A minibinder against a bacterial DNA-methyltransferase: what each change does at the interface

The site on this target is chemically mixed. Exposed aromatic and aliphatic side chains reward a binder that covers them with hydrophobic surface, yet arginines, a glutamate and an aspartate sit among them, and burying any of these without a partner is costly. A binder has to satisfy both demands at once. The target is DNA-methyltransferase, a bacterial enzyme that transfers methyl groups to DNA. Nothing here is measured: the structures are modelled, and every verdict on binding comes from a computed prediction about the interface.

Target sequence: MNPWHYAVARNGFLYPFAICRIDSAITTKKDEGAELYTGIVVKEVVQQPVEGVTLYQGDCLKIMMEQPDNSVDGIITDPPYSSGGIHQNVKNQTTGQKYTSCNAINSFPDFPGDSRDQRSYAFWLSLWLSEAYRIAKPGAPICVFTDWRQYPVLSDVLQSAGFVWRGAYVWDKKNARPNKGKFRQTAEFVLWGSKGNMPSNDRGVGCLPGMSSCSVNKGGRFHQTGKPVELMKEIISIVEPGGTILDPFMGSGSTGVATVNSGRQFVGIEYTNHYFEVASQRLKKQPV
Starting binder, 63 residues: MVTVYTIIILFSEIMDFFEKGISEEDREEMIKLFRKLKNSPNQEEAQEAYQKLLRLFKKILFS

The predicted pose of the binder on its target:
């Protein structure tokens, strides 16, 4: 914690910061290469691997800005999060390099202080969650995966984006590194909310569970790097039947697979070519 | 909310960051939206200004 930031926390409520000038001479060495350049327009790739599925390859912020108001029935996503364990190599990187899930994040400001990774992360969250709020239909749920480190920041930004924060779903992974003499961190969280009031009917699901236990590795030799499809199937049930689900950070496509299998429509966004191709191939193999 | 408060407090730093590539028109709009966010008499108007400000940041980032 930066001692200057502690100096402003006088009333038992932690004020975030002394005001510091941003010295963001990020740098002439960052003017090189297309991955650092913000002026190059890369044509988005769009695929429809099966009926009811649209996949975008590109920057999620740019693609989300192009989506219509009030166009999706739910948002279910697992965005990248700030590193909890800061190594020397990670500390030498700019905020954009640490949080690279889309090209635009590389030009975000490096805010000063001990919590600069969290402030930059909160700013980045604000940018896409505000688009998520605009895109979501009134009453639509949003479900965002997070861990214990990002939970406080995410809960705050979810609300500041305009969503009604409604709770946290607990996912017990069963597998976690042993922590001698301490608690094993088996839990991850799905923070969820809605755009305004949710419908009074139960959409045919009754009362959904508030947690599940489901291992990340399901056996076999071909491991998926995303969340288990069984978990996603349960979470997707909160969305209007037959509705459209947006995942701005689809990764390997687990949300998309579960969405299609539930008879719902899917819009997925992935920046990297590798995971875009993985998700596309998985979704092509889904029965109609 | 702490994130909205943080953005308001860091207004000068955010302006300095964007000034390097911002048009005068976008600079004026950004200042207008910050003032509206800070001074708005009700939550609905404050939220609207906040959303417009964030969208303006994104448009500048991709310009």
């Amino acid at each position: 914690m930066n001692p200057w930031h502690y100096a402003v926390a006088r009333n038992g409520f932690l004020y975030p910061f002394a005001i510091c000038r941003i010295d963001s001479a990020i740098t002439t060495k960052k003017d090189e290469g297309a991955e650092l350049y913000t002026g190059i327009v890369v044509k988005e790739v769009v695929q429809q691997p099966v009926e009811g599925v649209t996949l975008y390859q590109g920057d999620c912020l740019k693609i989300m800005m192009e989506q219509p108001d009030n166009s999706v029935d739910g948002i279910i996503t697992d965005p990248p999060y700030s590193s909890g364990g800061i190594h020397q190599n990670v500390k030498n990187q700019t905020t954009g390099q640490k949080y690279t899930s889309c090209n635009a994040i590389n030009s975000f400001p490096d805010f000063p202080g001990d919590s600069r990774d969290q402030r930059s992360y909160a700013f980045w969250l604000s940018l896409w969650l505000s688009e998520a709020y605009r895109i979501a239909k009134p009453g639509a749920p949003i479900c965002v995966f997070t861990d214990w480190r990002q939970y406080p920041v995410l809960s705050d930004v979810l609300q500041s984006a305009g969503f009604v924060w409604r709770g946290a779903y607990v996912w017990d992974k069963k597998n976690a590194r042993p922590n001698k003499g301490k608690f094993r961190q088996t839990a991850e969280f799905v923070l969820w909310g809605s755009k305004g009031n949710m419908p009074s009917n139960d959409r045919g699901v009754g009362c959904l569970p508030g947690m599940s236990s489901c291992s990340v590795n399901k056996g076999g030799r071909f491991h998926q790097t995303g969340k288990p499809v069984e978990l996603m199937k349960e979470i997707i049930s909160i969305v209007e039947p037959g509705g459209t689900i947006l995942d701005p950070f689809m990764g390997s496509g687990s949300t998309g697979v579960a969405t299609v299998n539930s008879g719902r429509q899917f819009v997925g966004i992935e920046y990297t070519n590798h995971y875009f191709e993985v998700a596309s191939q998985r979704l092509k193999k889904q029965p109609v | 909310m702490v994130t909205v408060y943080t953005i308001i407090i860091l207004f000068s730093e955010i302006m300095d960051f964007f000034e390097k590539g911002i048009s005068e028109e976008d600079r004026e709009e950004m200042i207008k939206l910050f003032r509206k966010l800070k001074n708005s008499p009700n939550q609905e108007e404050a939220q609207e200004a906040y959303q417009k400000l964030l969208r303006l940041f994104k448009k500048i980032l991709f310009s």

In the starting model, an N-terminal loop runs along the target's Asp156 to Ser160. The binder's first helix lies near the target's Arg119 and Phe123, with Phe17 reaching Ser107 to Pro109. Its third helix spans a patch made of the target's Leu61, Met65, Leu127 and Glu131. There, the binder's Arg55 and Lys58 both form salt bridges with Glu131, and Phe62 covers Leu61 and Met65. The second helix makes no steady contact. This design is the first incumbent.

The first variant has glycine in place of Met1, serine in place of Thr3 and methionine in place of Thr6. Together the changes are predicted to be neutral, so the incumbent stays. Gly1 loses most of Met1's contact with the target's Gln159 and Ser160. Ser3 keeps the hydrogen bonds to Asp156, and Met6 reaches beyond Arg119 to Ala122 and Phe123. The gains at the helix may simply offset the loss at the terminus.

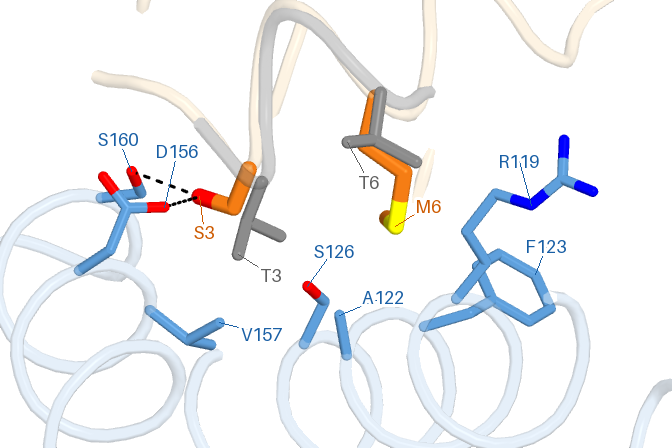
Serine in place of Thr3 and methionine in place of Thr6, near the target's Arg119, Phe123, Asp156 and Ser160; the old side chains are gray, the new ones orange and the target's residues blue. Dashes in these pictures mark polar contacts in a single prediction; the text goes by what most predictions agree on, which may be fewer bonds.

The next variant puts valine in place of Thr6, glutamine in place of Ile14 and tyrosine in place of Arg55. It is predicted to be deleterious, and the incumbent is kept. Ile14 had no steady contact to lose, but Arg55 held a salt bridge with the target's Glu131 and a hydrogen bond to the backbone of Met65. Tyrosine carries no charge to replace that salt bridge, which may contribute. The model gives no reliable placement for the new side chains, so their contacts can't be read.

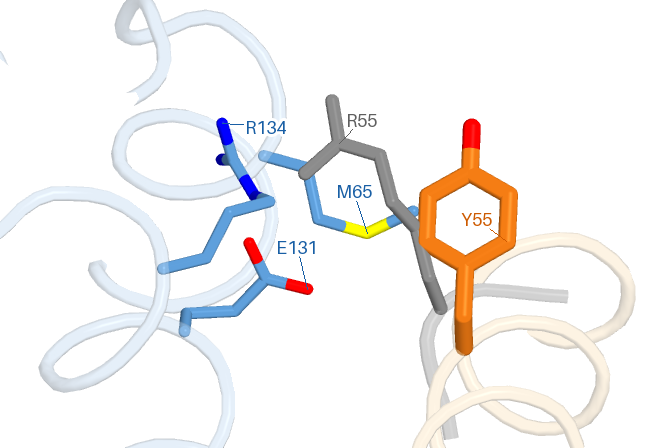
Tyrosine in place of Arg55, near the target's Met65, Glu131 and Arg134.

A single change follows on the first helix: leucine in place of Asp16. It is predicted to be strongly beneficial, and this variant becomes the incumbent. Asp16 made no steady contact, whereas Leu16 rests against the target's Phe111, a nonpolar side chain meeting an aromatic one, which probably helps. The whole binder also shifts. Met1 now pairs through its backbone with Gln159, Val2 trades its backbone hydrogen bond to Asp156 for contact with Ser160, and Thr3 lies against Asp156.

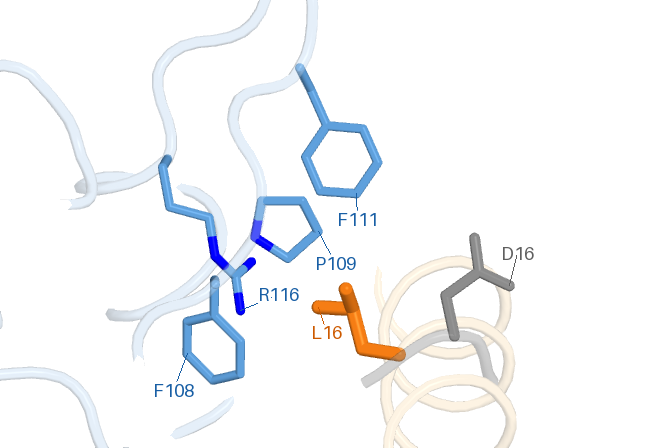
Leucine in place of Asp16, near the target's Phe108, Pro109, Phe111 and Arg116.

In the N-terminal loop, proline in place of Val2 is predicted to be strongly deleterious, so the Leu16 design remains the incumbent. Val2 sits against the target's Ser160; Pro2 only grazes it, and the pose moves. Proline's rigid ring may disturb the path of the loop, though one small lost contact hardly accounts for so large a drop.

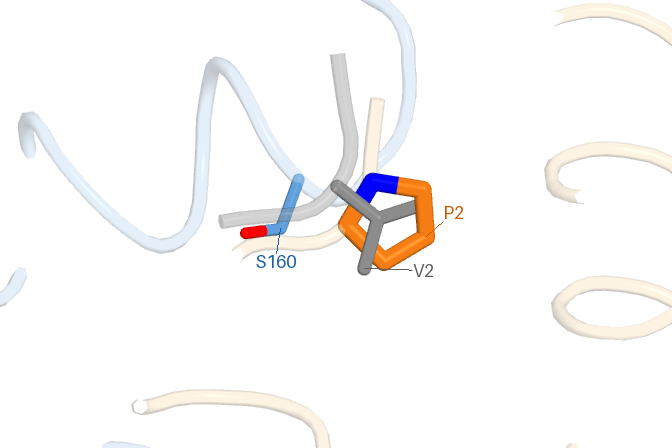
Proline in place of Val2, near the target's Ser160.

Methionine in place of Ser12, on the first helix, is also predicted to be strongly deleterious and is not carried forward. Ser12 has only glancing contact with the target's Phe111 and Arg119, and the model cannot place Met12 reliably. The extra bulk may be hard to accommodate here, but the contacts don't settle the matter.

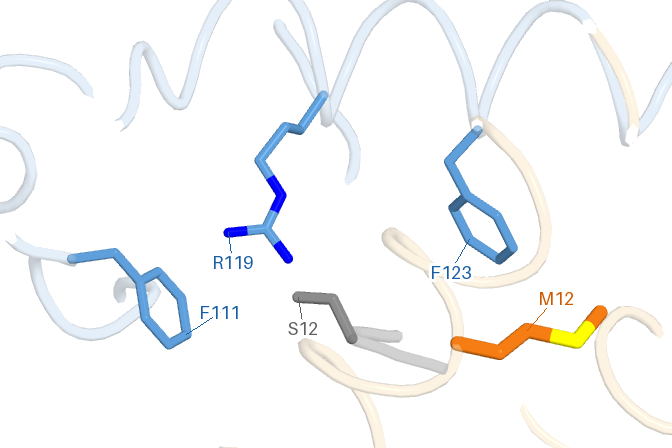
Methionine in place of Ser12, near the target's Phe111, Arg119 and Phe123.

Another variant combines glutamine in place of Leu10, leucine in place of Phe17 and leucine in place of Ile22. The prediction is strongly deleterious, and the incumbent stands. Leu10 lies against the target's Phe123, while Phe17 and Ile22 both touch Phe13. None of the replacements is placed with confidence. A polar glutamine is a poor match for Phe123, which may be part of the trouble, but the three effects cannot be separated.

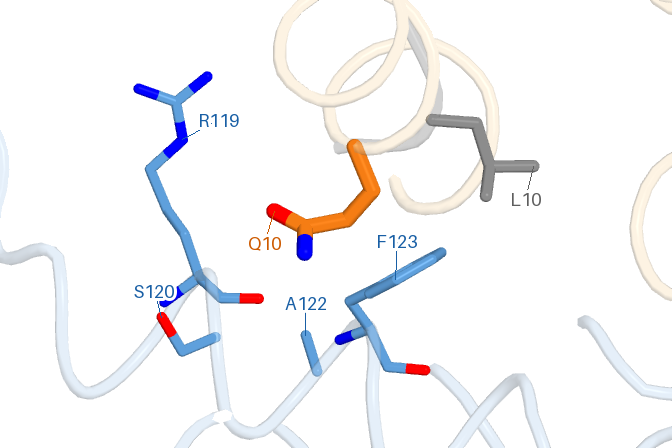
Glutamine in place of Leu10, near the target's Arg119, Ser120, Ala122 and Phe123.

Serine in place of Glu19, glutamine in place of Tyr50 and tyrosine in place of Arg55 come next, and together they are predicted to be strongly deleterious. The incumbent is unchanged. Glu19 merely brushes the target's Pro109, but Tyr50 covers Ser130, Ser160 and Ala161, and Arg55 again bridges to Glu131. Losing that charge pair is a plausible contributor, as it was in the earlier variant with Tyr55. The new side chains have no dependable position.

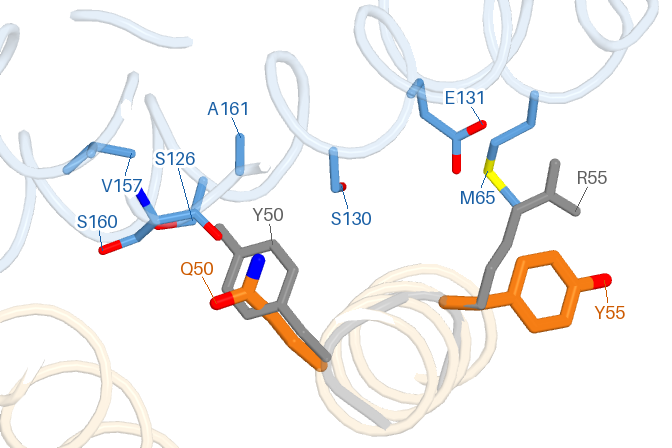
Glutamine in place of Tyr50 and tyrosine in place of Arg55, near the target's Met65, Ser130, Glu131, Ser160 and Ala161.

Tyrosine in place of Glu13 tests one position on the first helix alone. It is predicted to be strongly deleterious, leaving the incumbent in place. Glu13 forms a salt bridge with the target's Arg116 and also lies against Phe123. Tyrosine could offer an aromatic ring to Phe123 but no negative charge to Arg116, and that missing charge is the likeliest explanation. Tyr13 itself is not confidently placed.

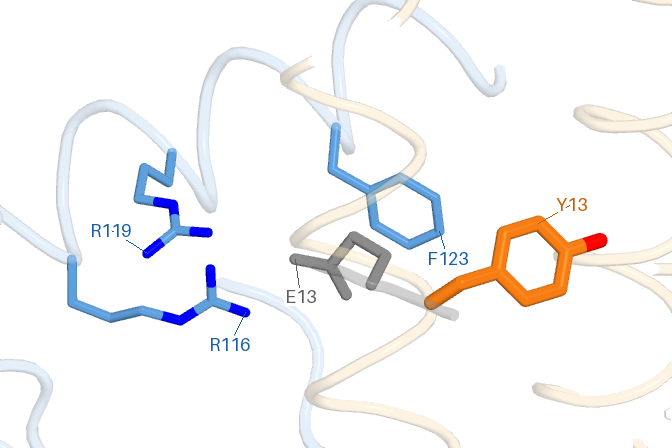
Tyrosine in place of Glu13, near the target's Arg116, Arg119 and Phe123.

The next variant carries glycine in place of Met1, arginine in place of Lys32 and alanine in place of Lys58. It is predicted to be strongly deleterious and is set aside. Residue 32 touches nothing steadily before or after. Lys58 bridges to the target's Glu131 and lies along Met65 and Leu127; Ala58 keeps Met65, adds Leu61 and loses the rest. Alanine is probably too short to span this patch. Gly1 also gives up the backbone pairing with Gln159, and Thr3 loses hydrogen bonds to Asp156 and Ser160, so the blame is shared.

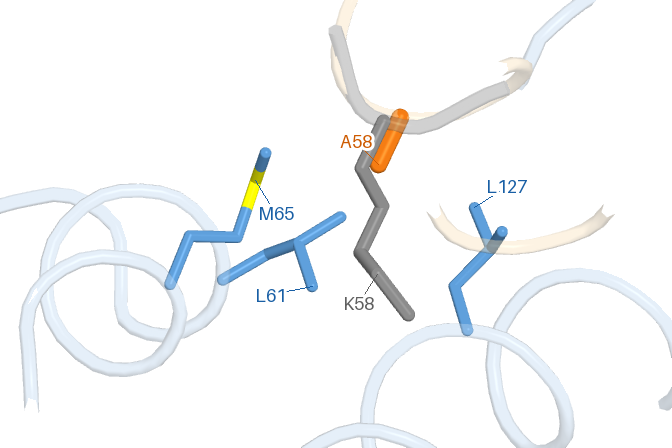
Alanine in place of Lys58, near the target's Leu61, Met65 and Leu127.

Three changes on the first helix follow: arginine in place of Tyr5, arginine in place of Glu13 and aspartate in place of Glu19. The combination is predicted to be strongly deleterious, and the incumbent holds. Tyr5 sits against the target's Val153 and Asp156, and Glu13 pairs with Arg116. Arg13 would set like charge against like there, a reasonable partial cause. The model offers no trustworthy position for any of the three.

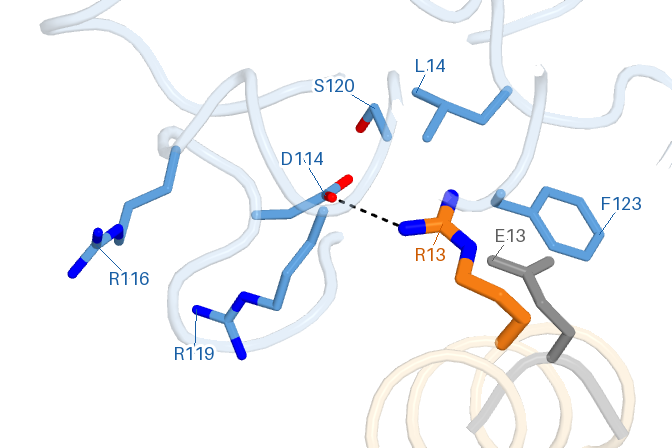
Arginine in place of Glu13, near the target's Asp114, Arg116, Arg119 and Phe123.

Histidine in place of Tyr5, leucine in place of Arg55 and isoleucine in place of Phe57 are together predicted to be strongly deleterious. The incumbent is retained. His5 gains a hydrogen bond to the target's Asp156 but gives up contact with Val153, and Ile57 still meets Phe123 as Phe57 did. Leu55 has no steady contact at all, so the salt bridge to Glu131 is gone, and that is probably a substantial part of the loss.

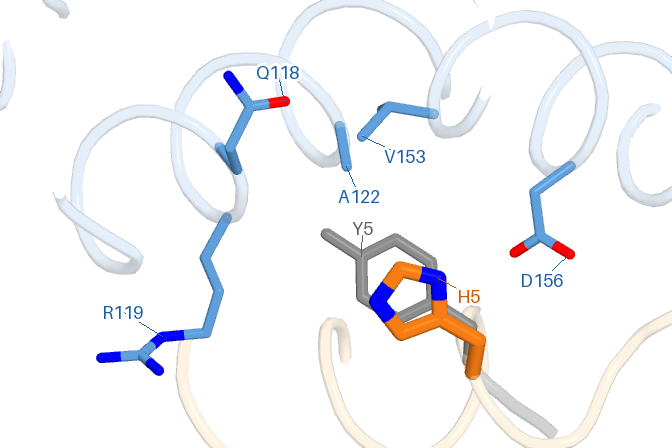
Histidine in place of Tyr5, near the target's Gln118, Arg119, Ala122, Val153 and Asp156.

Tyrosine in place of Val2 returns to the loop as a single change. It, too, is predicted to be strongly deleterious, and the incumbent remains. Val2 is a compact side chain against the target's Ser160. Tyrosine is much larger, and its size may not suit this spot, but without a reliable pose this stays a guess.

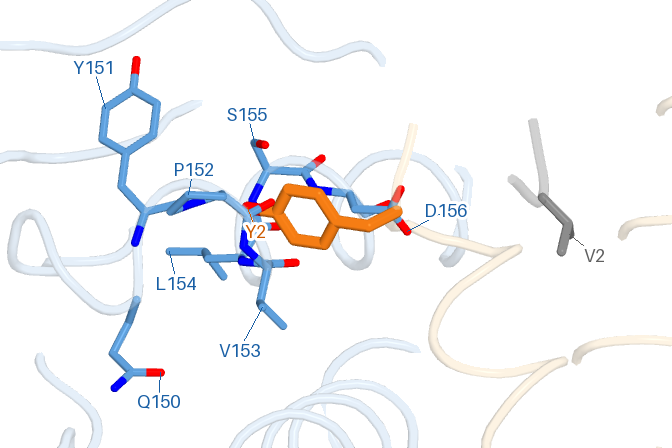
Tyrosine in place of Val2, near the target's Val153, Leu154, Ser155 and Asp156.

Threonine in place of Phe17, methionine in place of Leu61 and arginine in place of Phe62 form the next variant. It is predicted to be strongly deleterious, so nothing is carried forward. Phe17 and Leu61 both lie against the target's Phe13, while Phe62 covers Asp59, Leu61, Lys62 and Met65. Two aromatic rings are lost from a largely hydrophobic area, which may well hurt, but the replacements are not confidently placed and their shares are unknown.

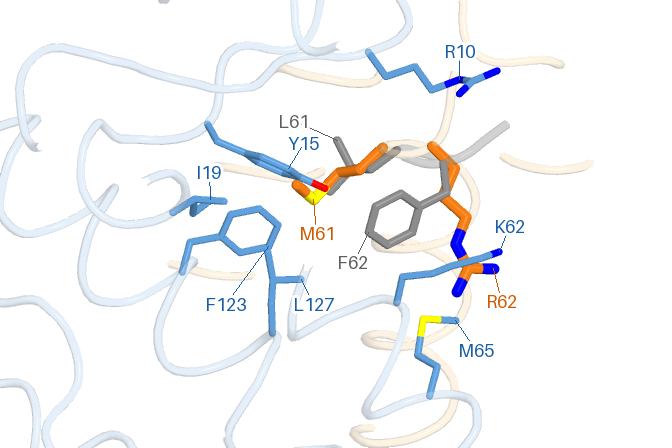
Methionine in place of Leu61 and arginine in place of Phe62, near the target's Tyr15, Ile19, Lys62 and Met65.

Methionine in place of Thr6, serine in place of Ile8 and isoleucine in place of Leu61 are tried together. They are predicted to be beneficial, and the variant becomes the new incumbent. Thr6 had hydrogen-bonded to the target's Asp156 and Ser160; Met6 instead lies against Ser126, Val157 and Ser160. Ile8 touched nothing steadily, whereas Ser8 hydrogen-bonds to Arg119 through both backbone and side chain. Ile61 moves from Phe13 to Ile19. Giving Arg119 a polar partner may help, though no variant isolates it, and some contacts of Val2, Gln47 and Tyr50 disappear.

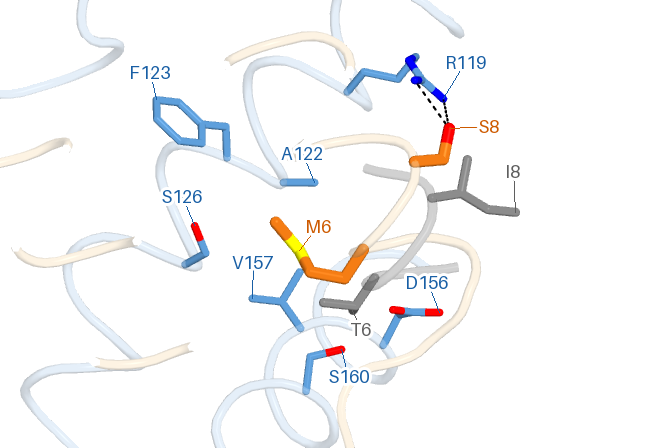
Methionine in place of Thr6 and serine in place of Ile8, near the target's Arg119, Phe123, Ser126, Val157 and Ser160.

On this new incumbent, valine replaces Ile9, histidine replaces Gln51 and leucine replaces Lys58. The set is predicted to be beneficial and is carried forward. Val9 keeps its predecessor's contacts with the target's Arg119, Ala122 and Phe123. His51 still hydrogen-bonds to Ser130 and now also reaches Tyr133 and Ala161. Leu58 gives up Lys58's salt bridge with Glu131 but covers Leu61, Met65 and Leu127, where a nonpolar side chain of this length seems well matched. Arg55 still holds its bridge to Glu131.

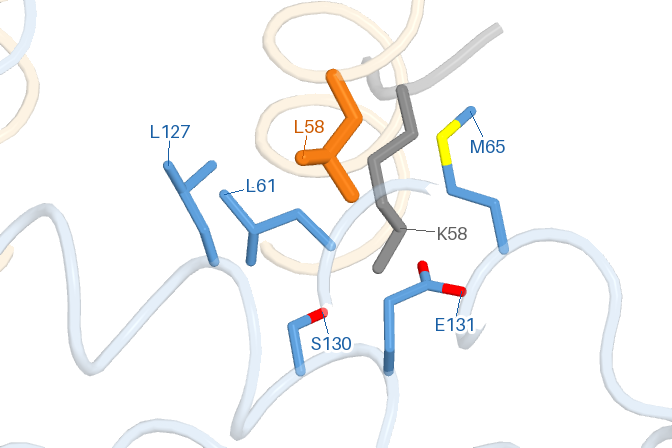
Leucine in place of Lys58, near the target's Leu61, Met65, Leu127, Ser130 and Glu131.

Leucine in place of Phe17, phenylalanine in place of Tyr50 and tryptophan in place of Leu54 make up another variant. It is predicted to be strongly deleterious, and the incumbent stays. Phe50 still rests on the target's Ser160, and Trp54 touches more than Leu54 did, adding Phe123 and Leu127. Leu17, however, loses Phe13, and Leu10 loses Phe123. The missing aromatic contact at Phe13 may matter, but the contacts don't explain a fall this large.

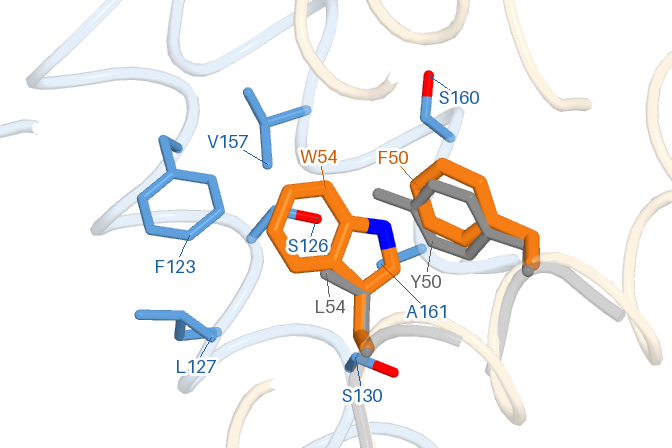
Tryptophan in place of Leu54 and phenylalanine in place of Tyr50, near the target's Phe123, Ser126, Leu127, Ser130 and Ser160.

The best design overall is therefore the variant with Val9, His51 and Leu58, built on Leu16 and then on Met6, Ser8 and Ile61. It is predicted to be strongly beneficial relative to the starting binder, and its modelled interface is confident.

Final binder: MVTVYMISVLFSEIMLFFEKGISEEDREEMIKLFRKLKNSPNQEEAQEAYHKLLRLFLKIIFS

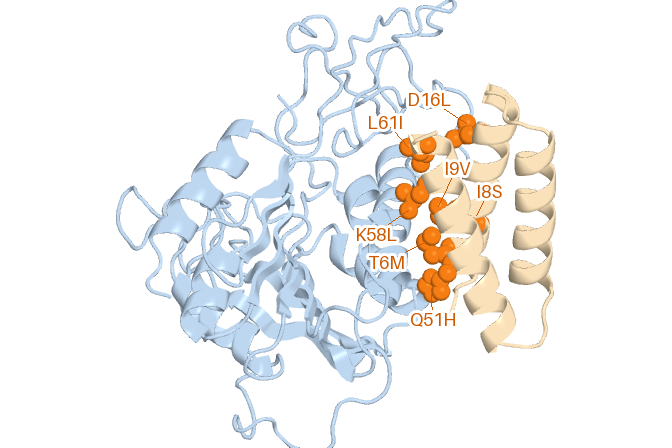
The whole final complex, with the target in pale blue, the binder in pale orange and the side chains that differ from the starting design as orange spheres.

For this target, the predictions favor a binder that matches charge at a few points and covers the rest with well-fitted hydrophobic side chains. Position 13 needs a negative charge facing the target's Arg116: tyrosine alone there is strongly disfavored, and arginine fares badly in company. Position 55 appears to need arginine, for Glu131 and the backbone of Met65; every variant without it does worse, though always alongside other changes. Position 16 favors leucine over aspartate, the clearest single gain, even though its contact with Phe111 is not among the steady ones in the final model.

Phe17 and Phe62 are best left aromatic, against Phe13 and the Leu61 and Met65 patch respectively, and Leu10 nonpolar against Phe123; the evidence for all three comes from combined changes. Position 58 accepts leucine in a successful set, while alanine appears in a failed one, which hints that length counts for more than charge there. Methionine at 6, serine at 8 and histidine at 51 are compatible with improvement, but none has been shown to cause it.

What to avoid is reversing or erasing charge opposite Arg116 and Glu131, and placing polar side chains against Phe123. Bulk at Ser12, and proline or tyrosine at Val2, are also best avoided, although the contacts only partly say why. Finally, more contact is not automatically better: the variant with Trp54 touches more of the target at that position and is still predicted to be much worse.